# Antibody variants against an RTX toxin-activating lysine-acyltransferase

The target is an RTX toxin-activating lysine-acyltransferase from Rhodobacterales.

Target sequence: MTDQKGTFPTVDAQTFASVMGQAVWLMAMSKDHRELPIKTVEELLSPAILLKQFRLYSQGKQPLAFVIWASVSDEIKARLDSGGKLQELTEWRSGANIVVVECISPLHPADTFIEKFMASAQEAQANA

Starting antibody Fv, numbered sequentially along each chain: VH: QITLKESGPTLVKPTQTLTLTCTVSGFDLSNATIHWIRQPPGKALEWLGVIWPNGSTRYNAAFMSRLTITKDNSKNQVVLTMNNMDPVDTATYYCAREFHSANTLAYWGQGTLVTVSS VL: DIQMTQSPSSLSASVGDRVTITCKASQDIIIFLAWYQQKPGKAPKLLIYDADERATGVPDRFSGSGYGTDFTFTISSLQPEDIATYFCQQNYDSPLTFGQGTKLEIK

A model of the two together, with the target as the first chain:
């Protein structure tokens, strides 16, 4: 359990707005995400940004892809593998299984960024 | 301190099997991704293959019929086996650890020169 | 396989000069390109990954840029210790492939 009391890192408002703006920019370009209701921003992007559980891939300052991830218990991983969703903020840090919750990649196949992210995340665990 | 070191024979005769051992320290091999790369004298680096934490492997198709990578986590060793060596296989052989990003080779051993000749 | 073509093959420059080396991929590799420095008799040292990210401990005079198929490596002010061969590597797809290298010499 990486965080068991609901406390998570503080993100200053300017950083939050900048990351949110880039993520929404990518959503607007994505056929899979552009029709989602605006509440998705609060339900998906806000938790990821506040917890710093995302990876932004860029060409310089131009965003290319936004990967959202969680570190979950075996139980939560099984739920996600069956098509379920995260339901509470505490579930985002419920265990040691790194999973990609969403990948916004309008210009390139999402699997490309997911594979790169997953290798990097597993490597970080190996160095802990 | 993260270290990798290649060891094994420096001279091999054509048709013989090369076995090289990469001995690692400063990290847990069971959680690391290790690659083998070679460099023929004066030529570009050639990727040979990779072994992932779970023991699965992938090989460069140009070599995969005669290439095997295995490991022993308890001994901190990764082993490269290459059958049917030929003089064109003369190269410096490196093991390297992936870090920062997938397939990005951040930590390298010093390398070992293997000469294949009669 | 993705072919990586570097230019120039060799380069001579003075201390303090800006040095630029290019690398072209035979297909779109997005940003998944790394740059290495190799001094004679030594293993390669990673300098840049994901086209423009510096590896830990790498001085800020080393930089990279590029996207798609065309990539650039720059040393902003050449230092005496920068004598080496520099080469790119795509890490987009298997097999990993490397440029043939650029030998950098100081006048």
């Amino acid at each position: 359990m990486t965080d068991q009391k609901g406390t998570f890192p503080t993100v200053d408002a300017q950083t939050f707005a900048s990351v949110m703006g880039q993520a929404v920019w990518l959503m607007a370009m994505s056929k899979d995400h552009r029709e989602l209701p605006i509440k998705t921003v609060e339900e998906l992007l806000s938790p990821a940004i506040l917890l710093k559980q995302f990876r932004l891939y860029s060409q310089g300052k131009q965003p290319l892809a936004f990967v959202i991830w969680a570190s979950v218990s075996d139980e939560i991983k099984a739920r996600l593998d069956s098509g379920g969703k995260l339901q509470e903020l505490t579930e985002w840090r419920s265990g040691a299984n790194i999973v990609v919750v969403e990948c916004i990649s309008p210009l390139h196949p999402a699997d490309t960024f997911i594979e790169k992210f997953m290798a990097s995340a597993q490597e970080a665990q190996a160095n802990a | 301190q993260i270290t990798l070191k290649e060891s094994g024979p420096t001279l091999v005769k054509p048709t013989q099997t090369l076995t090289l051992t990469c001995t690692v320290s400063g990290f847990d091999l069971s959680n690391a991704t290790i690659h083998w790369i070679r460099q023929p004298p004066g030529k570009a680096l050639e990727w040979l293959g990779v072994i992932w934490p779970n023991g699965s492997t992938r090989y460069n198709a140009a070599f995969m019929s005669r290439l095997t990578i295995t490991k022993d986590n308890s001994k901190n060793q990764v082993v490269l086996t290459m059958n049917n060596m030929d003089p064109v296989d003369t190269a410096t052989y490196y093991c390297a650890r992936e870090f920062h990003s997938a397939n990005t080779l951040a930590y390298w051993g010093q390398g070992t020169l293997v000469t294949v000749s009669s | 396989d993705i072919q990586m073509t570097q230019s120039p093959s060799s380069l001579s420059a003075s201390v303090g000069d800006r040095v630029t080396i290019t690398c072209k991929a035979s297909q779109d590799i997005i940003i998944f390109l790394a740059w290495y420095q190799q001094k004679p008799g030594k293993a390669p040292k990673l300098l840049i990954y994901d086209a423009d990210e510096r590896a830990t401990g790498v001085p800020d005079r080393f930089s990279g840029s590029g996207y798609g198929t065309d990539f650039t490596f720059t040393i902003s002010s050449l230092q005496p210790e920068d004598i080496a061969t520099y080469f790119c590597q795509q890490n987009y797809d298997s097999p990993l492939t490397f440029g043939q290298g650029t030998k950098l010499e100081i006048k």

Every structure and binding outcome here is predicted by computation rather than measured.

## 1. Light-chain D28T

Q: Is the light-chain D28T variant predicted to be a weaker or stronger partner for the target?

A: Weaker, it appears, so the starting design remains the reference. Light-chain Asp28 only grazes target His108, yet with threonine the antibody cannot be placed reliably. So slight a contact does not explain the loss.

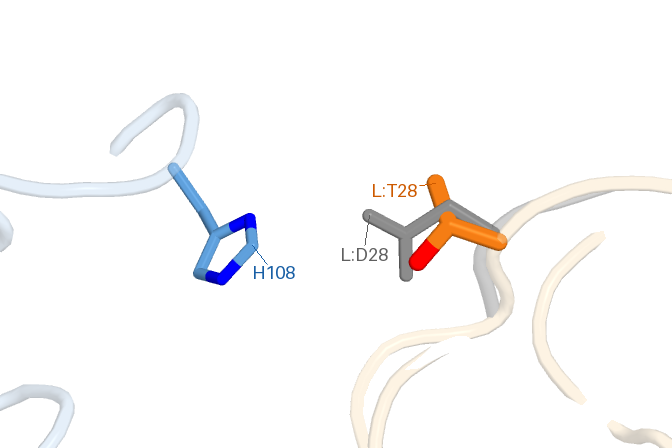
Light-chain D28T beside target His108, with the old side chain gray, the new one orange and the target blue. In every panel, a dashed line is a polar contact in that particular model; the text goes by what most predictions agree on, which may be fewer bonds.

## 2. Heavy-chain F99K, light-chain I30Y/N91D

Q: Is heavy-chain F99K with light-chain I30Y/N91D a predicted help, a hindrance, or neither?

A: A large hindrance. In the reference, heavy-chain Phe99 rests against target Glu123 and Asn127, light-chain Ile30 meets target His108, and light-chain Asn91 makes a backbone hydrogen bond to target Lys116. Two new charges and a bulky ring leave no convincing complex, and their effects cannot be separated.

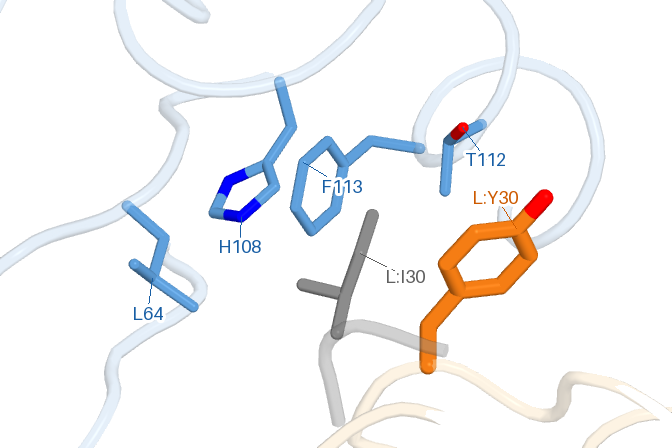
Light-chain I30Y with target Leu64, His108, Thr112 and Phe113.

## 3. Light-chain I30L/F32I

Q: Is the antibody expected to bind better with light-chain I30L/F32I?

A: No, far worse, and its position becomes uncertain. Light-chain Phe32 normally covers Thr112, Phe113 and Lys116 on a target helix, while light-chain Ile30 touches target His108. Both replacements are hydrophobic too, which suggests that shape matters on this patch.

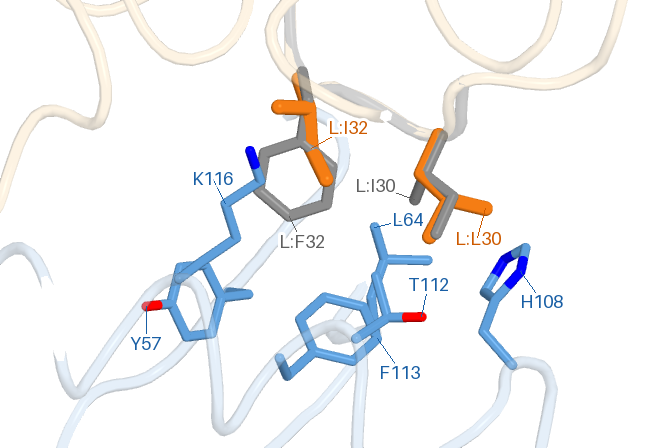
Light-chain I30L/F32I laid onto the reference pose, near target His108, Thr112, Phe113 and Lys116.

## 4. Heavy-chain F99G/N103G

Q: Predicted verdict on heavy-chain F99G/N103G?

A: Beneficial, and this variant becomes the reference. Heavy-chain Gly99 keeps only a glancing contact with target Glu123, and heavy-chain Gly103 gives up a faint one with target Lys116. Heavy-chain His100 also loses its backbone hydrogen bond to target Ser120. Lost contacts do not explain a gain, though the glycines may relieve strain in CDR-H3.

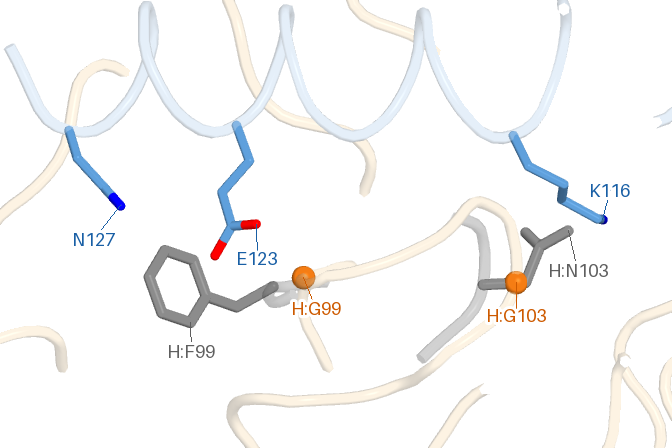
Heavy-chain F99G/N103G with target Lys116, Glu123 and Asn127.

## 5. Heavy-chain R97S/A102I

Q: Does heavy-chain R97S/A102I make a weaker or stronger predicted partner?

A: Much weaker, it appears, with no dependable binding geometry. In the reference, heavy-chain Arg97 forms a salt bridge with target Glu123 and a hydrogen bond to target Asn127. Serine lacks its charge and reach. Heavy-chain Ala102 sits against target Lys116, where isoleucine may be too bulky. Either mutation could be responsible.

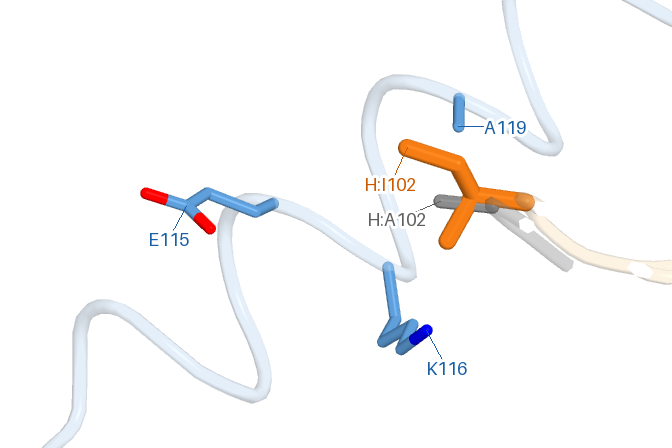
Heavy-chain A102I with target Glu115, Lys116 and Ala119.

## 6. Heavy-chain N31K/H100E, light-chain Y92F

Q: Is modelled binding better with heavy-chain N31K/H100E and light-chain Y92F?

A: Yes, better, and all three carry forward. Heavy-chain Lys31 lies against target Gln125 and Ala126, as the asparagine does. The backbone hydrogen bond at heavy-chain position 100 moves from target Glu123 to Ser120. Light-chain Phe92 only skims target Thr112 and Lys116, whereas the tyrosine presses on Thr112.

Meanwhile, target Glu123 gains hydrogen bonds from heavy-chain Thr33 and, on its backbone, from heavy-chain Arg97. This richer network may account for the gain, but no single mutation can claim it.

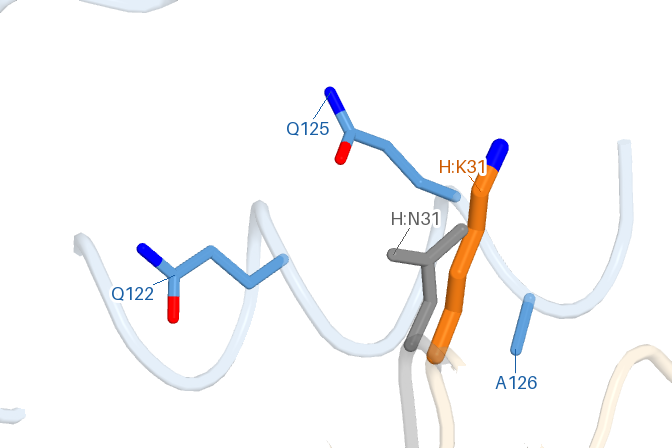
Heavy-chain N31K with target Gln122, Gln125 and Ala126.

## 7. Heavy-chain E98N

Q: Is heavy-chain E98N a help, a hindrance, or neither for predicted binding?

A: A help, and it joins the reference. Heavy-chain Glu98 holds a negative charge against target Glu123, which is also negative. Asparagine keeps the contact while staying polar and uncharged, so the likely benefit is relief from repulsion.

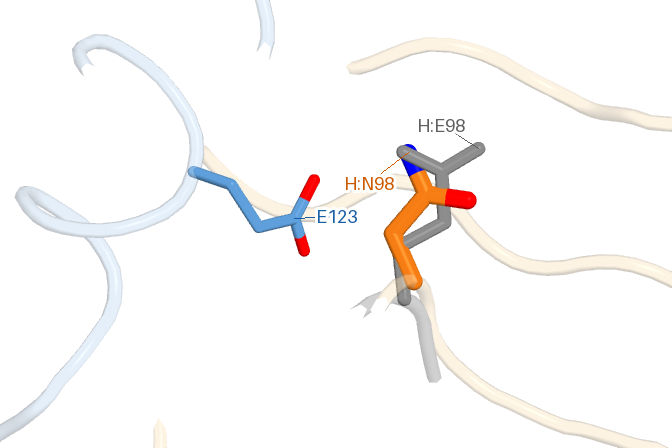
Heavy-chain E98N with target Glu123.

## 8. Light-chain I30M

Q: Computed verdict on light-chain I30M?

A: Detrimental. Light-chain Ile30 nestles against target His108 and Phe113. Methionine keeps both contacts and adds target Thr112, so lost packing is not the explanation. Perhaps the stiffer, branched isoleucine costs less to hold in place.

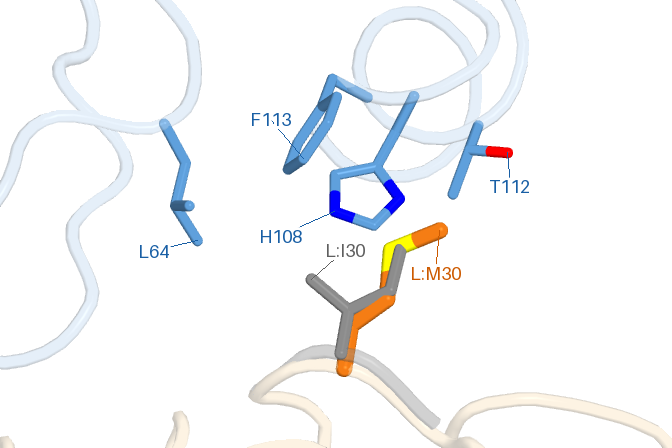
Light-chain I30M with target Leu64, His108, Thr112 and Phe113.

## 9. Heavy-chain R97N

Q: Is the heavy-chain R97N variant modelled as a weaker or stronger partner?

A: Far weaker, it appears. Heavy-chain Arg97 grips target Glu123 by both side chain and backbone, and hydrogen-bonds to target Asn127. The shorter, neutral asparagine scarcely reaches Glu123. New contacts from heavy-chain Ala102 to target Ala119 and Ser120 do not compensate. This lone mutation points to the arginine as an anchor.

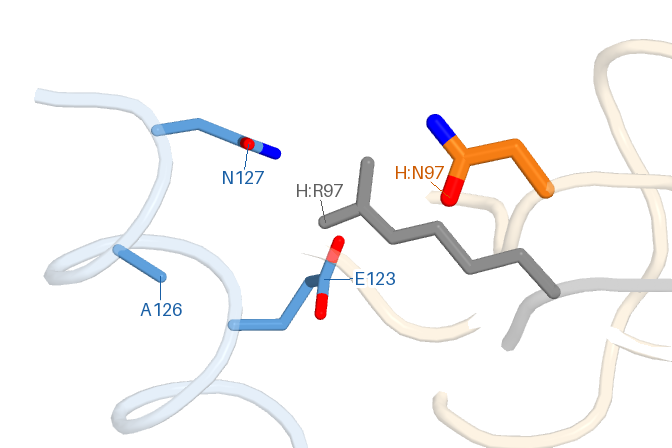
Heavy-chain R97N with target Glu123, Ala126 and Asn127.

## 10. Heavy-chain F27Y/A102L

Q: Is heavy-chain F27Y/A102L expected to be a help, a hindrance, or neither?

A: A major hindrance. Heavy-chain Leu102 trades alanine's backbone hydrogen bond to target Lys116 for packing against Glu115, Lys116 and Ala119. Heavy-chain position 27 stays marginal, brushing target Glu123 and Asn127 instead of Ala126.

Light-chain Phe92 gains a backbone hydrogen bond to target Lys116, but heavy-chain Asp28 releases target Ala126, and heavy-chain Lys31 leaves target Gln125. The added bulk may push CDR-H1 off the end of the helix.

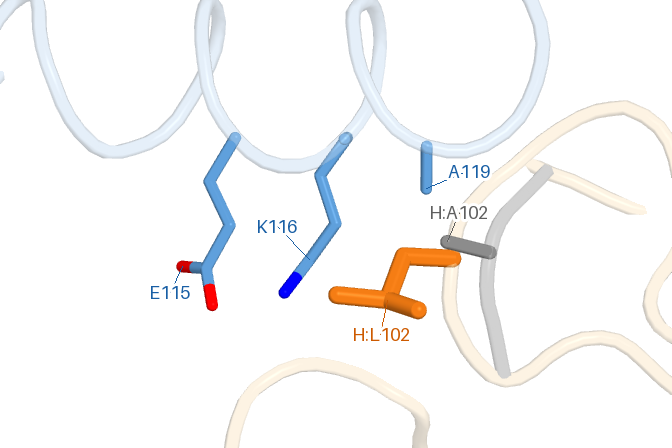
Heavy-chain A102L with target Glu115, Lys116 and Ala119.

## 11. Heavy-chain K31R

Q: Is the antibody predicted to bind better with heavy-chain K31R?

A: No, about the same, so lysine stays. Both long, positive side chains lie along target Gln125 and Ala126. Arginine adds a hydrogen bond to Gln125, which may merely replace one with water.

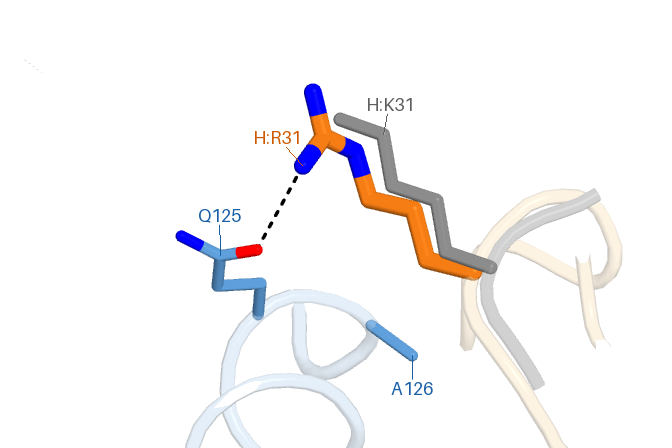
Heavy-chain K31R with target Gln125 and Ala126.

## 12. Heavy-chain R97N, light-chain I30L/F32Q

Q: Predicted verdict on heavy-chain R97N with light-chain I30L/F32Q?

A: Severely detrimental, and no trustworthy complex emerges. Losing heavy-chain Arg97 is already costly alone. The light-chain mutations also reshape the side chain facing target His108 and swap the ring on target Thr112, Phe113 and Lys116 for a polar amide. Their share of the damage is unknown.

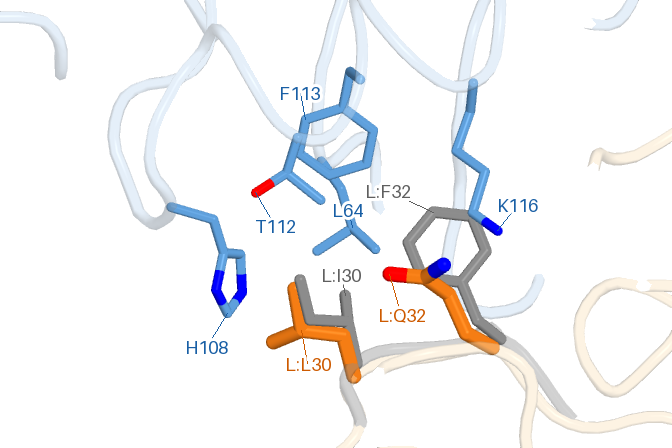
Light-chain I30L/F32Q laid onto the reference pose, near target His108, Thr112, Phe113 and Lys116.

## 13. Heavy-chain T33Y/G99T/E100F

Q: Does heavy-chain T33Y/G99T/E100F give a weaker or stronger computed partner?

A: Much weaker, it appears. Heavy-chain Tyr33 leans on target Ala119 and Glu123 but loses threonine's hydrogen bonds to the latter. Target Glu123 gains a hydrogen bond from heavy-chain Thr99 and loses contact with heavy-chain Asn98. Heavy-chain Phe100 preserves the backbone bond to target Ser120. The disturbed network around Glu123 is a plausible cause.

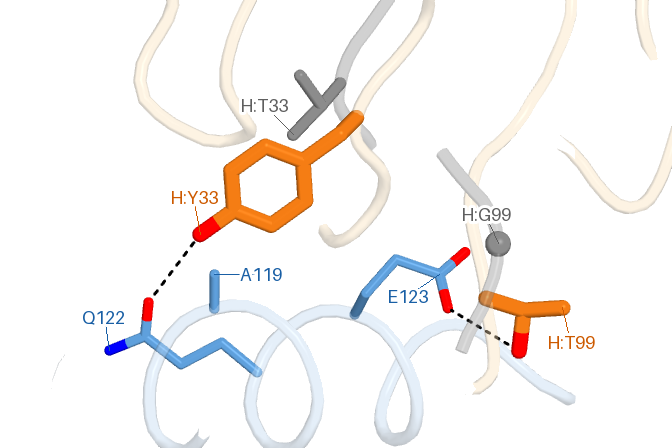
Heavy-chain T33Y/G99T with target Ala119, Gln122 and Glu123.

## 14. Heavy-chain G99N

Q: Is heavy-chain G99N a predicted help, a hindrance, or neither?

A: A hindrance. Glycine and asparagine both just graze target Glu123, so the contacts offer no reason. Every variant that installs a side chain here fares worse, suggesting that the loop benefits from glycine's small size or backbone freedom.

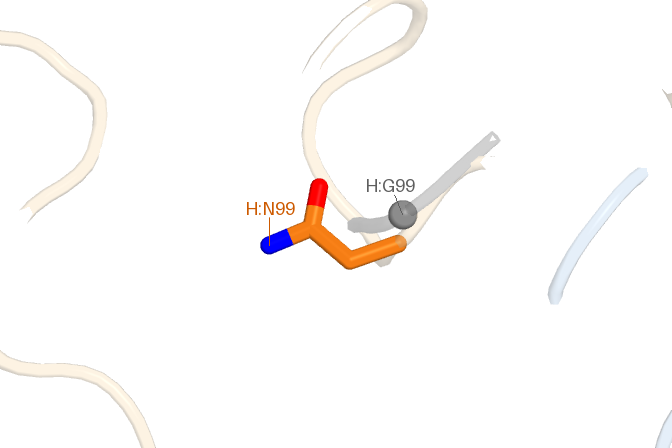
Heavy-chain G99N, with no target residue close enough to draw.

## 15. Heavy-chain E100F

Q: Is the antibody expected to bind better with heavy-chain E100F?

A: No, about the same, so glutamate stays. The ring adds contact with target Arg55, and the backbone hydrogen bond to target Ser120 persists. This tolerance suggests that the loss in variant 13 comes from heavy-chain T33Y, G99T or both.

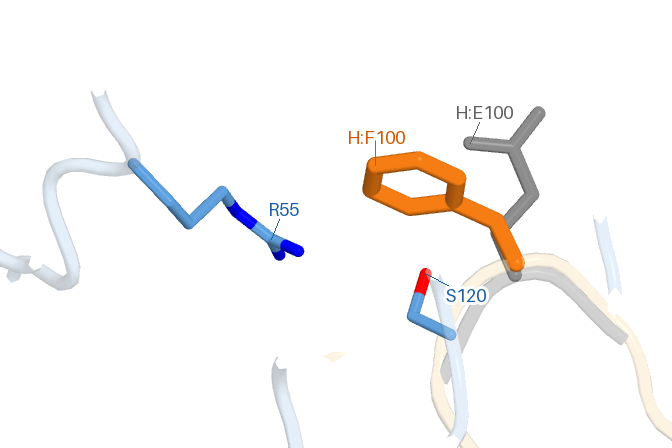
Heavy-chain E100F with target Arg55 and Ser120.

## The overall best design

Variant 7 ranks highest, with predicted binding far better than the start. It carries heavy-chain N31K/E98N/F99G/H100E/N103G and light-chain Y92F.

Final sequence: VH: QITLKESGPTLVKPTQTLTLTCTVSGFDLSKATIHWIRQPPGKALEWLGVIWPNGSTRYNAAFMSRLTITKDNSKNQVVLTMNNMDPVDTATYYCARNGESAGTLAYWGQGTLVTVSS VL: DIQMTQSPSSLSASVGDRVTITCKASQDIIIFLAWYQQKPGKAPKLLIYDADERATGVPDRFSGSGYGTDFTFTISSLQPEDIATYFCQQNFDSPLTFGQGTKLEIK

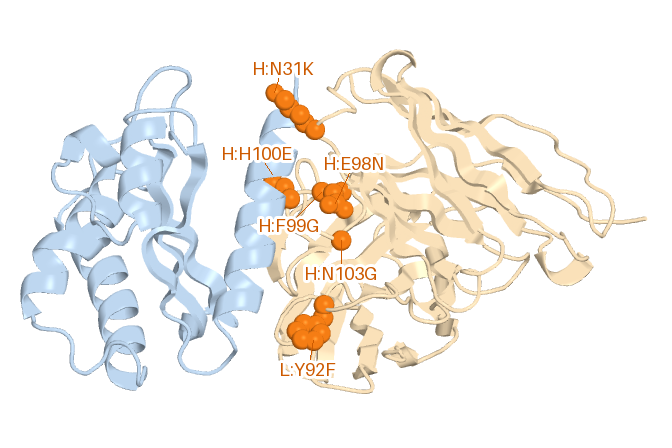
The final complex, with the target pale blue, the antibody pale orange and side chains that differ from the start as orange spheres.

## What this target wants

The predictions favor a polar network around target Glu123. On the heavy chain, that means long, positive Arg97, small, hydrogen-bonding Thr33 and neutral Asn98, with glycine at 99 and probably a small residue at 102. Heavy-chain Asp28 and Lys31 hold the helix end at target Ala126. Heavy-chain position 31 also accepts arginine, and position 100 takes glutamate or phenylalanine.

On the light chain, they favor branched Ile30 and aromatic Phe32 over target His108, Thr112, Phe113 and Lys116, although Phe32 is never mutated alone. Light-chain Asp28 is preferred to threonine. Light-chain Asp50 pairs with target Arg55, and light-chain Ile31 and Tyr67 cover target Tyr57, Gln59 and Leu64, but no variant tests those contacts.

The predictions argue against losing heavy-chain Arg97, placing an acid at heavy-chain position 98, or crowding the target helix with larger side chains. An extra contact does not by itself improve predicted binding.